Client: My target is the type II secretion system protein GspB C-terminal domain-containing protein from Arenimonas.

Target sequence: MVVAPAGASGADATAAPAGREAGEPPLPRLADLGAGERAALPPLKLTMHVFADDAPARFVILDGRRLGEGAMVAEGIVLREIRRDGIVLEASGRVLLVPRP

Starting antibody Fv, with heavy (HC) and light (LC) chains each numbered sequentially: VH: EVQLQESGPSLVKPSQTLSLTCSVTGDSVSSKLWSWIRKFPGNKLEYMGYINQDGSTYYHPSLKSRISITRDTSKNQHYLQLSSVTTEDTATYYCANSNLSYWGEGTLVTVSA VL: DIVLTQSPATLSVTPGDSVSLSCRASQSVGYTLHWYQQKSHESPRLLIKYISERASGIPSRFSGSGSGTDFTLSINSVETEDFGMYFCQQFKDRSYTFGGGTKLEIK

Consultant: All structures and binding outcomes here are computed predictions, not assay measurements.

Client: The first trial is LC Y31→A, in CDR-L1. The tyrosine rests against target L27, P28 and V95. What happens?

Consultant: Predicted binding is weaker, so the starting design remains the running best. Alanine reaches only V95, and the shifted pose costs HC L33 its backbone hydrogen bond with target G70. The ring probably helps by covering that nonpolar patch.

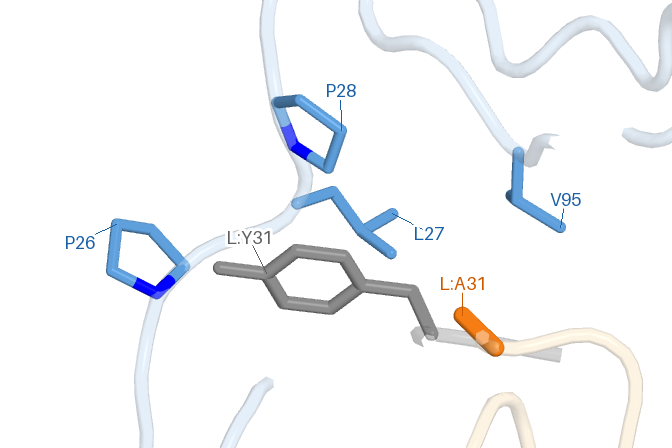
LC Y31→A near target L27, P28 and V95, with the old side chain gray, the new one orange and target residues blue. The close-ups each come from a single predicted structure, whose polar contacts are dashed; the text counts only contacts that most of the models share.

Client: What about HC Q53→N, in CDR-H2? The glutamine touches target A71 and M72 and hydrogen-bonds to the M72 backbone.

Consultant: It brings a predicted gain and becomes the running best. Asparagine keeps the same contacts, while HC K32 gains target G70 and some LC contacts lapse. The shorter amide may seat the loop better, though the contacts don't settle why.

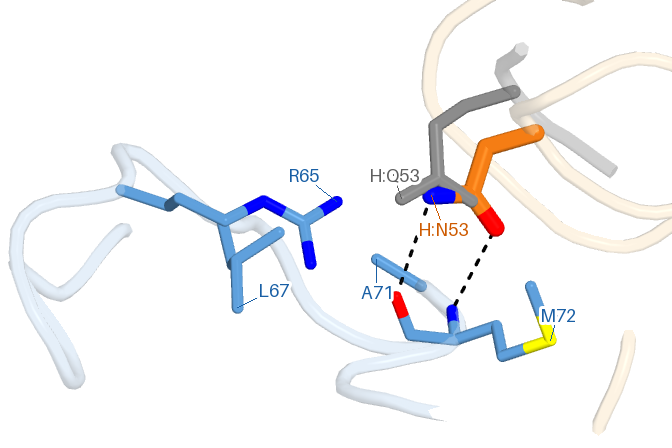
HC Q53→N beside target A71 and M72.

Client: HC N99, in CDR-H3, hydrogen-bonds to the backbone of target R80. How does N99→E fare?

Consultant: It scores below the running best. The antibody takes a different pose, with glutamate touching target T47 and I61 and hydrogen-bonding to T47. Unlike an amide, a carboxylate cannot donate a hydrogen bond, which may explain the lost link to R80.

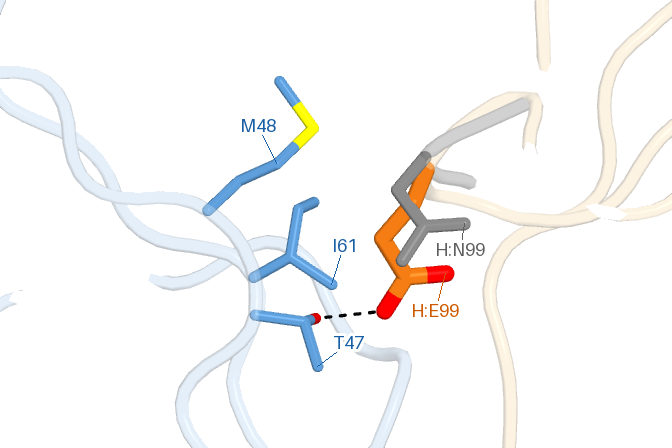
HC N99→E near target T47 and I61, with the old binder laid onto the new pose.

Client: And LC Y50→R, in CDR-L2? The tyrosine lies against target L27, E81, V88 and V95, hydrogen-bonding to E81.

Consultant: The predicted loss is large, and no reliable pose emerges. Arginine could in principle pair with E81, but it is probably a poor substitute for a ring among those hydrophobic side chains.

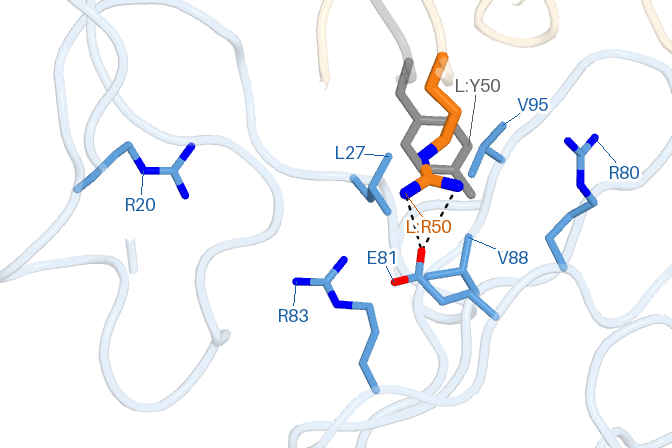
LC Y50→R with target L27, E81, V88 and V95.

Client: In the same loop, LC E53 touches target R20 and forms a salt bridge with R83. What does E53→D do?

Consultant: That variant is predicted to bind more weakly. Aspartate keeps the salt bridge but touches target G19 instead of R20, and the pose moves. Charge alone seems insufficient, and glutamate's extra reach may matter.

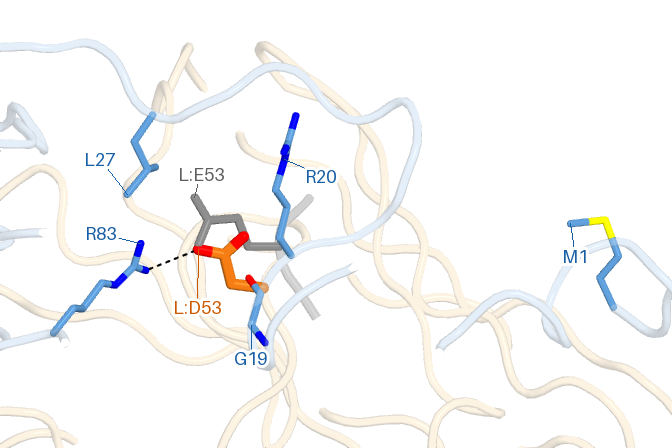
LC E53→D near target G19, R20 and R83.

Client: Suppose LC Y50→A replaces the ring that meets target L27, E81, V88 and V95?

Consultant: The design is far less likely to bind, by the model, and its placement is uncertain. A methyl group presumably can neither cover the hydrophobic surface nor hydrogen-bond to E81.

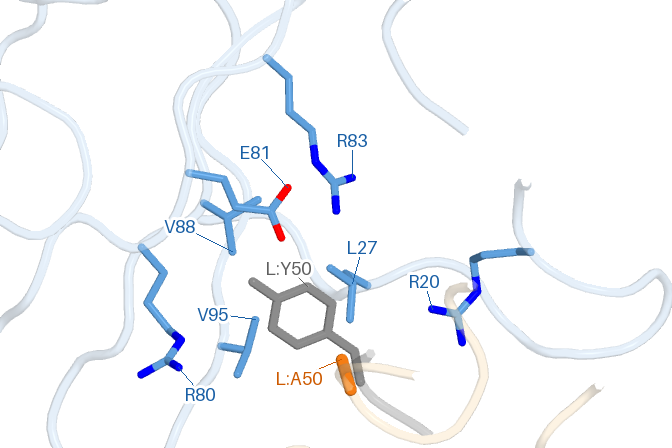
LC Y50→A laid onto the earlier pose, with target L27, E81, V88 and V95.

Client: HC L33, in CDR-H1, shares a backbone-to-backbone hydrogen bond with target G70. What comes of L33→Y?

Consultant: Predicted binding is much weaker. Tyrosine touches target G70 and V78 and hydrogen-bonds to R80, but the backbone bond disappears and HC N53 loses its packing on target M72. The bulky ring likely pushes the backbones out of alignment.

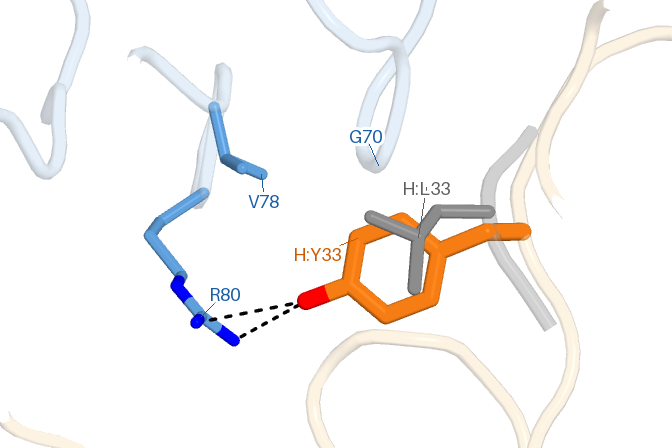
HC L33→Y with target G70, V78 and R80.

Client: Its neighbor HC K32 lies along target G68, E69 and G70. How about K32→D?

Consultant: It scores far below the running best, with no trustworthy pose. Putting a short acid beside target E69 probably introduces repulsion, and it also removes lysine's long packing surface.

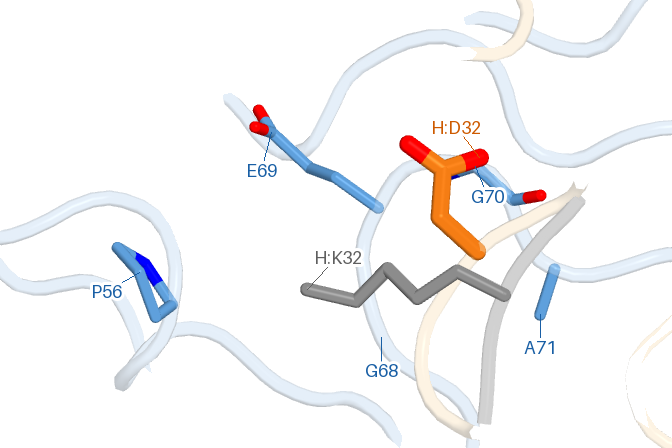
HC K32→D laid onto the earlier pose, near target G68, E69 and G70.

Client: What of HC N53→M, where asparagine contacts target A71 and M72 and bonds to the M72 backbone?

Consultant: There is a large predicted loss, and the model cannot place the antibody with confidence. Methionine offers hydrophobic surface but lacks the amide that likely secures this loop to the target backbone.

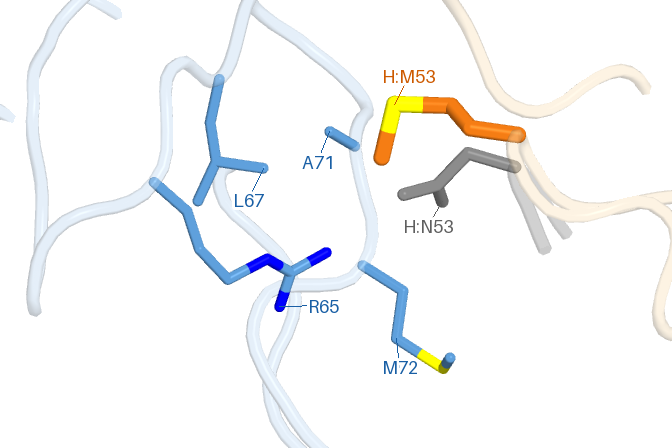
HC N53→M laid onto the earlier pose, beside target A71 and M72.

Client: HC S98, in CDR-H3, touches target G70. What follows from S98→F?

Consultant: The design is predicted to bind more tightly, and the replacement is carried forward. Phenylalanine sits against target V78, probably burying nonpolar surface that serine cannot reach. Meanwhile, packing on target A71 and M72 passes from HC N53 to HC L33.

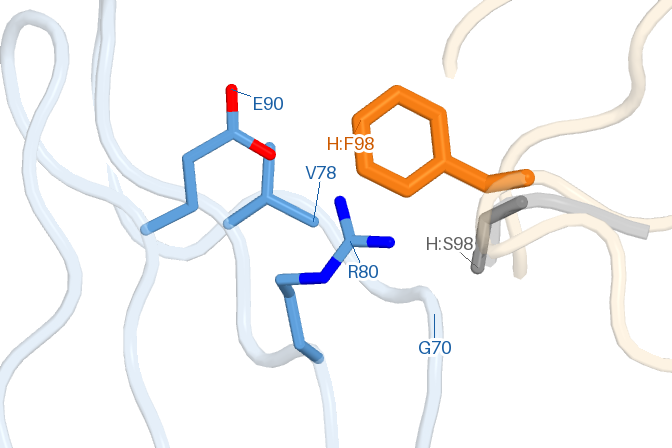
HC S98→F near target G70 and V78.

Client: HC L33 now touches target A71 and M72, besides its backbone bond with G70. And with L33→I?

Consultant: Predicted binding is stronger, making this the running best. Isoleucine keeps those contacts and adds packing on target G70 and V78. HC N53 regains target A71 and M72, and HC D54 reaches M72. Branching close to the backbone seems to fit this surface better.

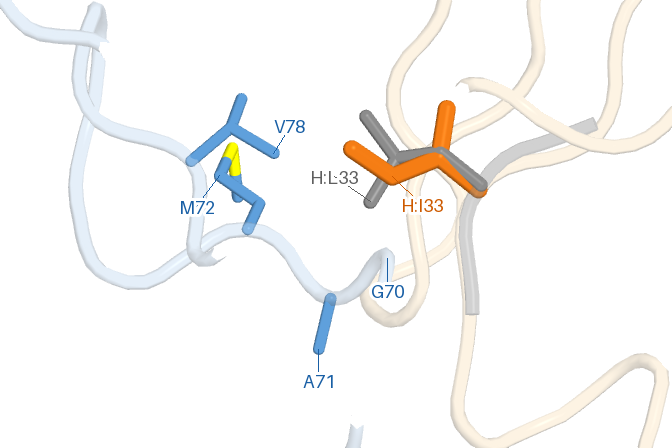
HC L33→I with target G70, A71, M72 and V78.

Client: In this setting, what does HC N53→Q do? The asparagine touches target A71 and M72 and retains its bond to the M72 backbone.

Consultant: Restoring glutamine gives a predicted loss. It makes the same contacts, but the pose adjusts and HC D54 leaves target M72. This agrees with the earlier comparison: the shorter amide appears to position the loop better.

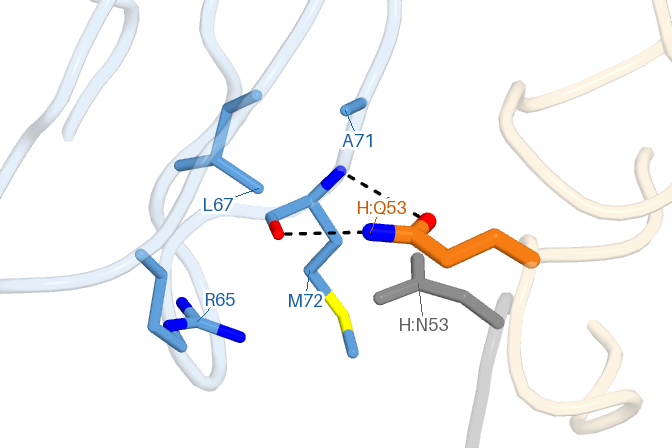
HC N53→Q beside target A71 and M72.

Client: Next door, HC N52 rests on target M72. How does N52→F turn out?

Consultant: By the model, it is much less likely to bind, and no dependable pose is found. Aromatic rings often pair well with methionine, but there may be too little room here.

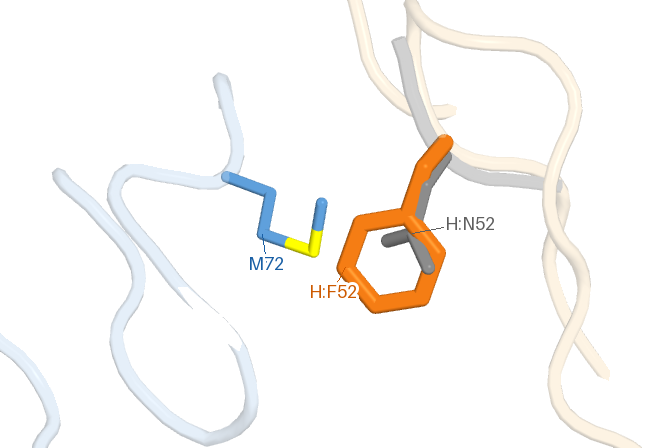
HC N52→F laid onto the earlier pose, next to target M72.

Client: What about HC N99→L? The asparagine lies against target R80 and hydrogen-bonds to its backbone.

Consultant: It is predicted to bind far more weakly. Leucine touches target G70 and R80 without that bond, and HC I33 loses its backbone bond with target G70. With glutamate also losing the link, the amide looks more important than side-chain size.

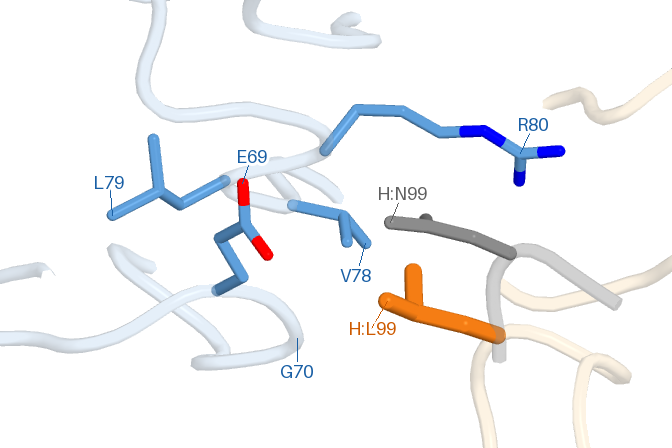
HC N99→L with target G70 and R80.

Client: HC D27, in CDR-H1, contacts target P56. What is the effect of D27→Y?

Consultant: The result is a large predicted loss. Tyrosine still touches P56, while the pose shifts and HC D54 loses target M72. Those small changes don't explain the size of the drop.

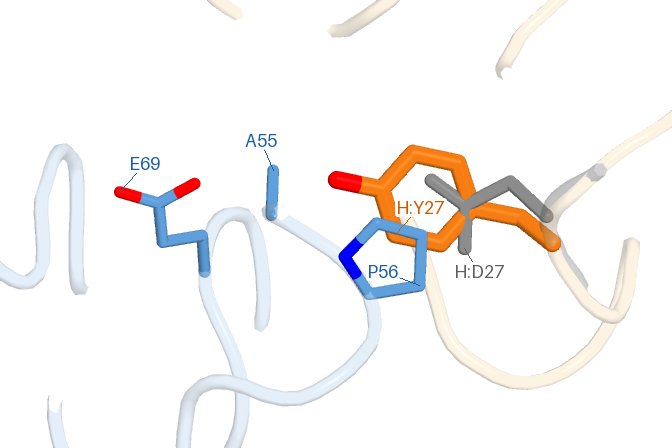
HC D27→Y near target A55 and P56, with the old binder laid onto the new pose.

Client: And LC Y50→W, exchanging the ring that contacts target L27, E81, V88 and V95?

Consultant: Tryptophan scores below tyrosine. It keeps the E81 hydrogen bond and both valines but trades target L27 for R80, and LC F91 loses target V95. A hydrogen-bonding aromatic seems to preserve the site better than arginine or alanine, with tyrosine's shape fitting best.

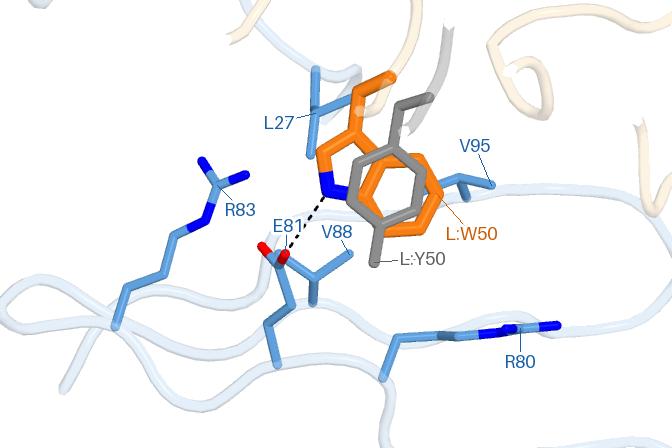
LC Y50→W with target L27, R80, E81, V88 and V95.

Client: HC S31, in CDR-H1, only grazes target A71. What does S31→Y change?

Consultant: Predicted binding is essentially unchanged, and the running best keeps serine. Despite a shift in pose, tyrosine also just brushes A71, so the position probably lies too far out to contribute.

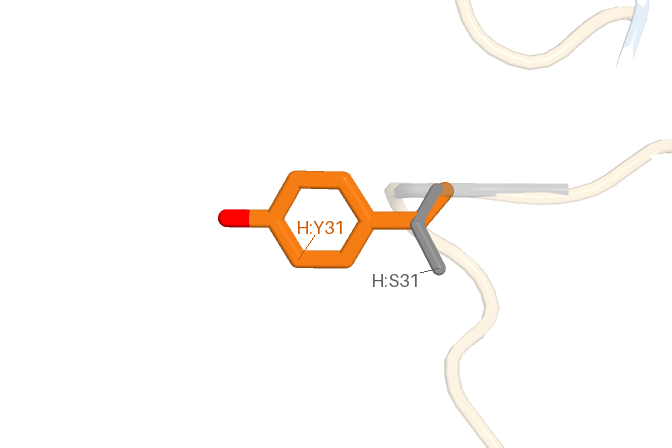
HC S31→Y, with no target residue close enough to be drawn.

Client: HC I33 packs against target G70, A71, M72 and V78, with its backbone bonded to G70. What happens with I33→D?

Consultant: Predicted binding is far weaker. Aspartate hardly reaches G70 and A71, the backbone bond is gone, and HC N53 loses its bond to target M72. A charge on this nonpolar surface likely unsettles both loops.

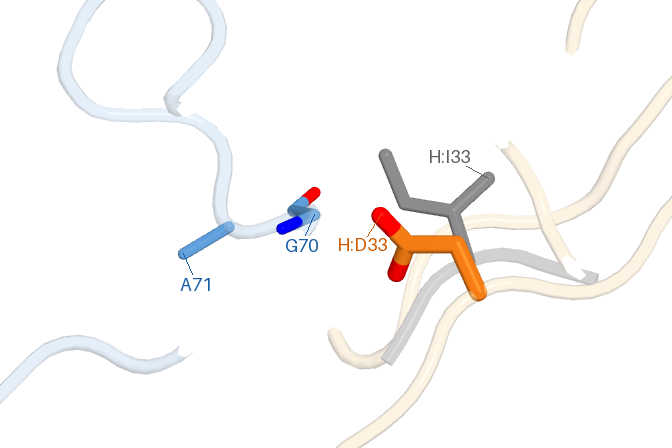
HC I33→D near target G70 and A71, with the old binder laid onto the new pose.

Client: Which design is best overall?

Consultant: The one combining HC Q53→N, S98→F and L33→I. It is predicted to bind much more tightly than the starting design, with a confidently modelled interface.

Final sequences: VH: EVQLQESGPSLVKPSQTLSLTCSVTGDSVSSKIWSWIRKFPGNKLEYMGYINNDGSTYYHPSLKSRISITRDTSKNQHYLQLSSVTTEDTATYYCANFNLSYWGEGTLVTVSA VL: DIVLTQSPATLSVTPGDSVSLSCRASQSVGYTLHWYQQKSHESPRLLIKYISERASGIPSRFSGSGSGTDFTLSINSVETEDFGMYFCQQFKDRSYTFGGGTKLEIK

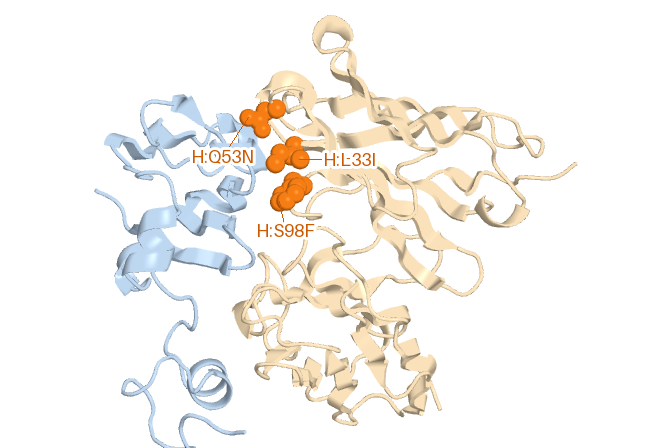
The whole final complex, with the target pale blue, the binder pale orange and side chains differing from the start as orange spheres.

Client: So what does this target want from a binder?

Consultant: The predictions favor an HC that hydrogen-bonds to the target backbone: through its own backbone at I33 to target G70, and through asparagines at HC 53 and 99 to target M72 and R80. Around target V78, they favor a branched hydrophobe at HC 33 and an aromatic at HC 98.

On the LC, they favor tyrosines at 31 and 50 covering the patch around target L27 and V95, with LC Y50 also bonding to target E81, and glutamate at LC 53 pairing with target R83.

They disfavor shrinking those tyrosines, altering LC 50, or replacing either asparagine with a hydrophobe. Also to be avoided are acids at HC 32, 33 and 99, and bulky rings at HC 27, 33 and 52.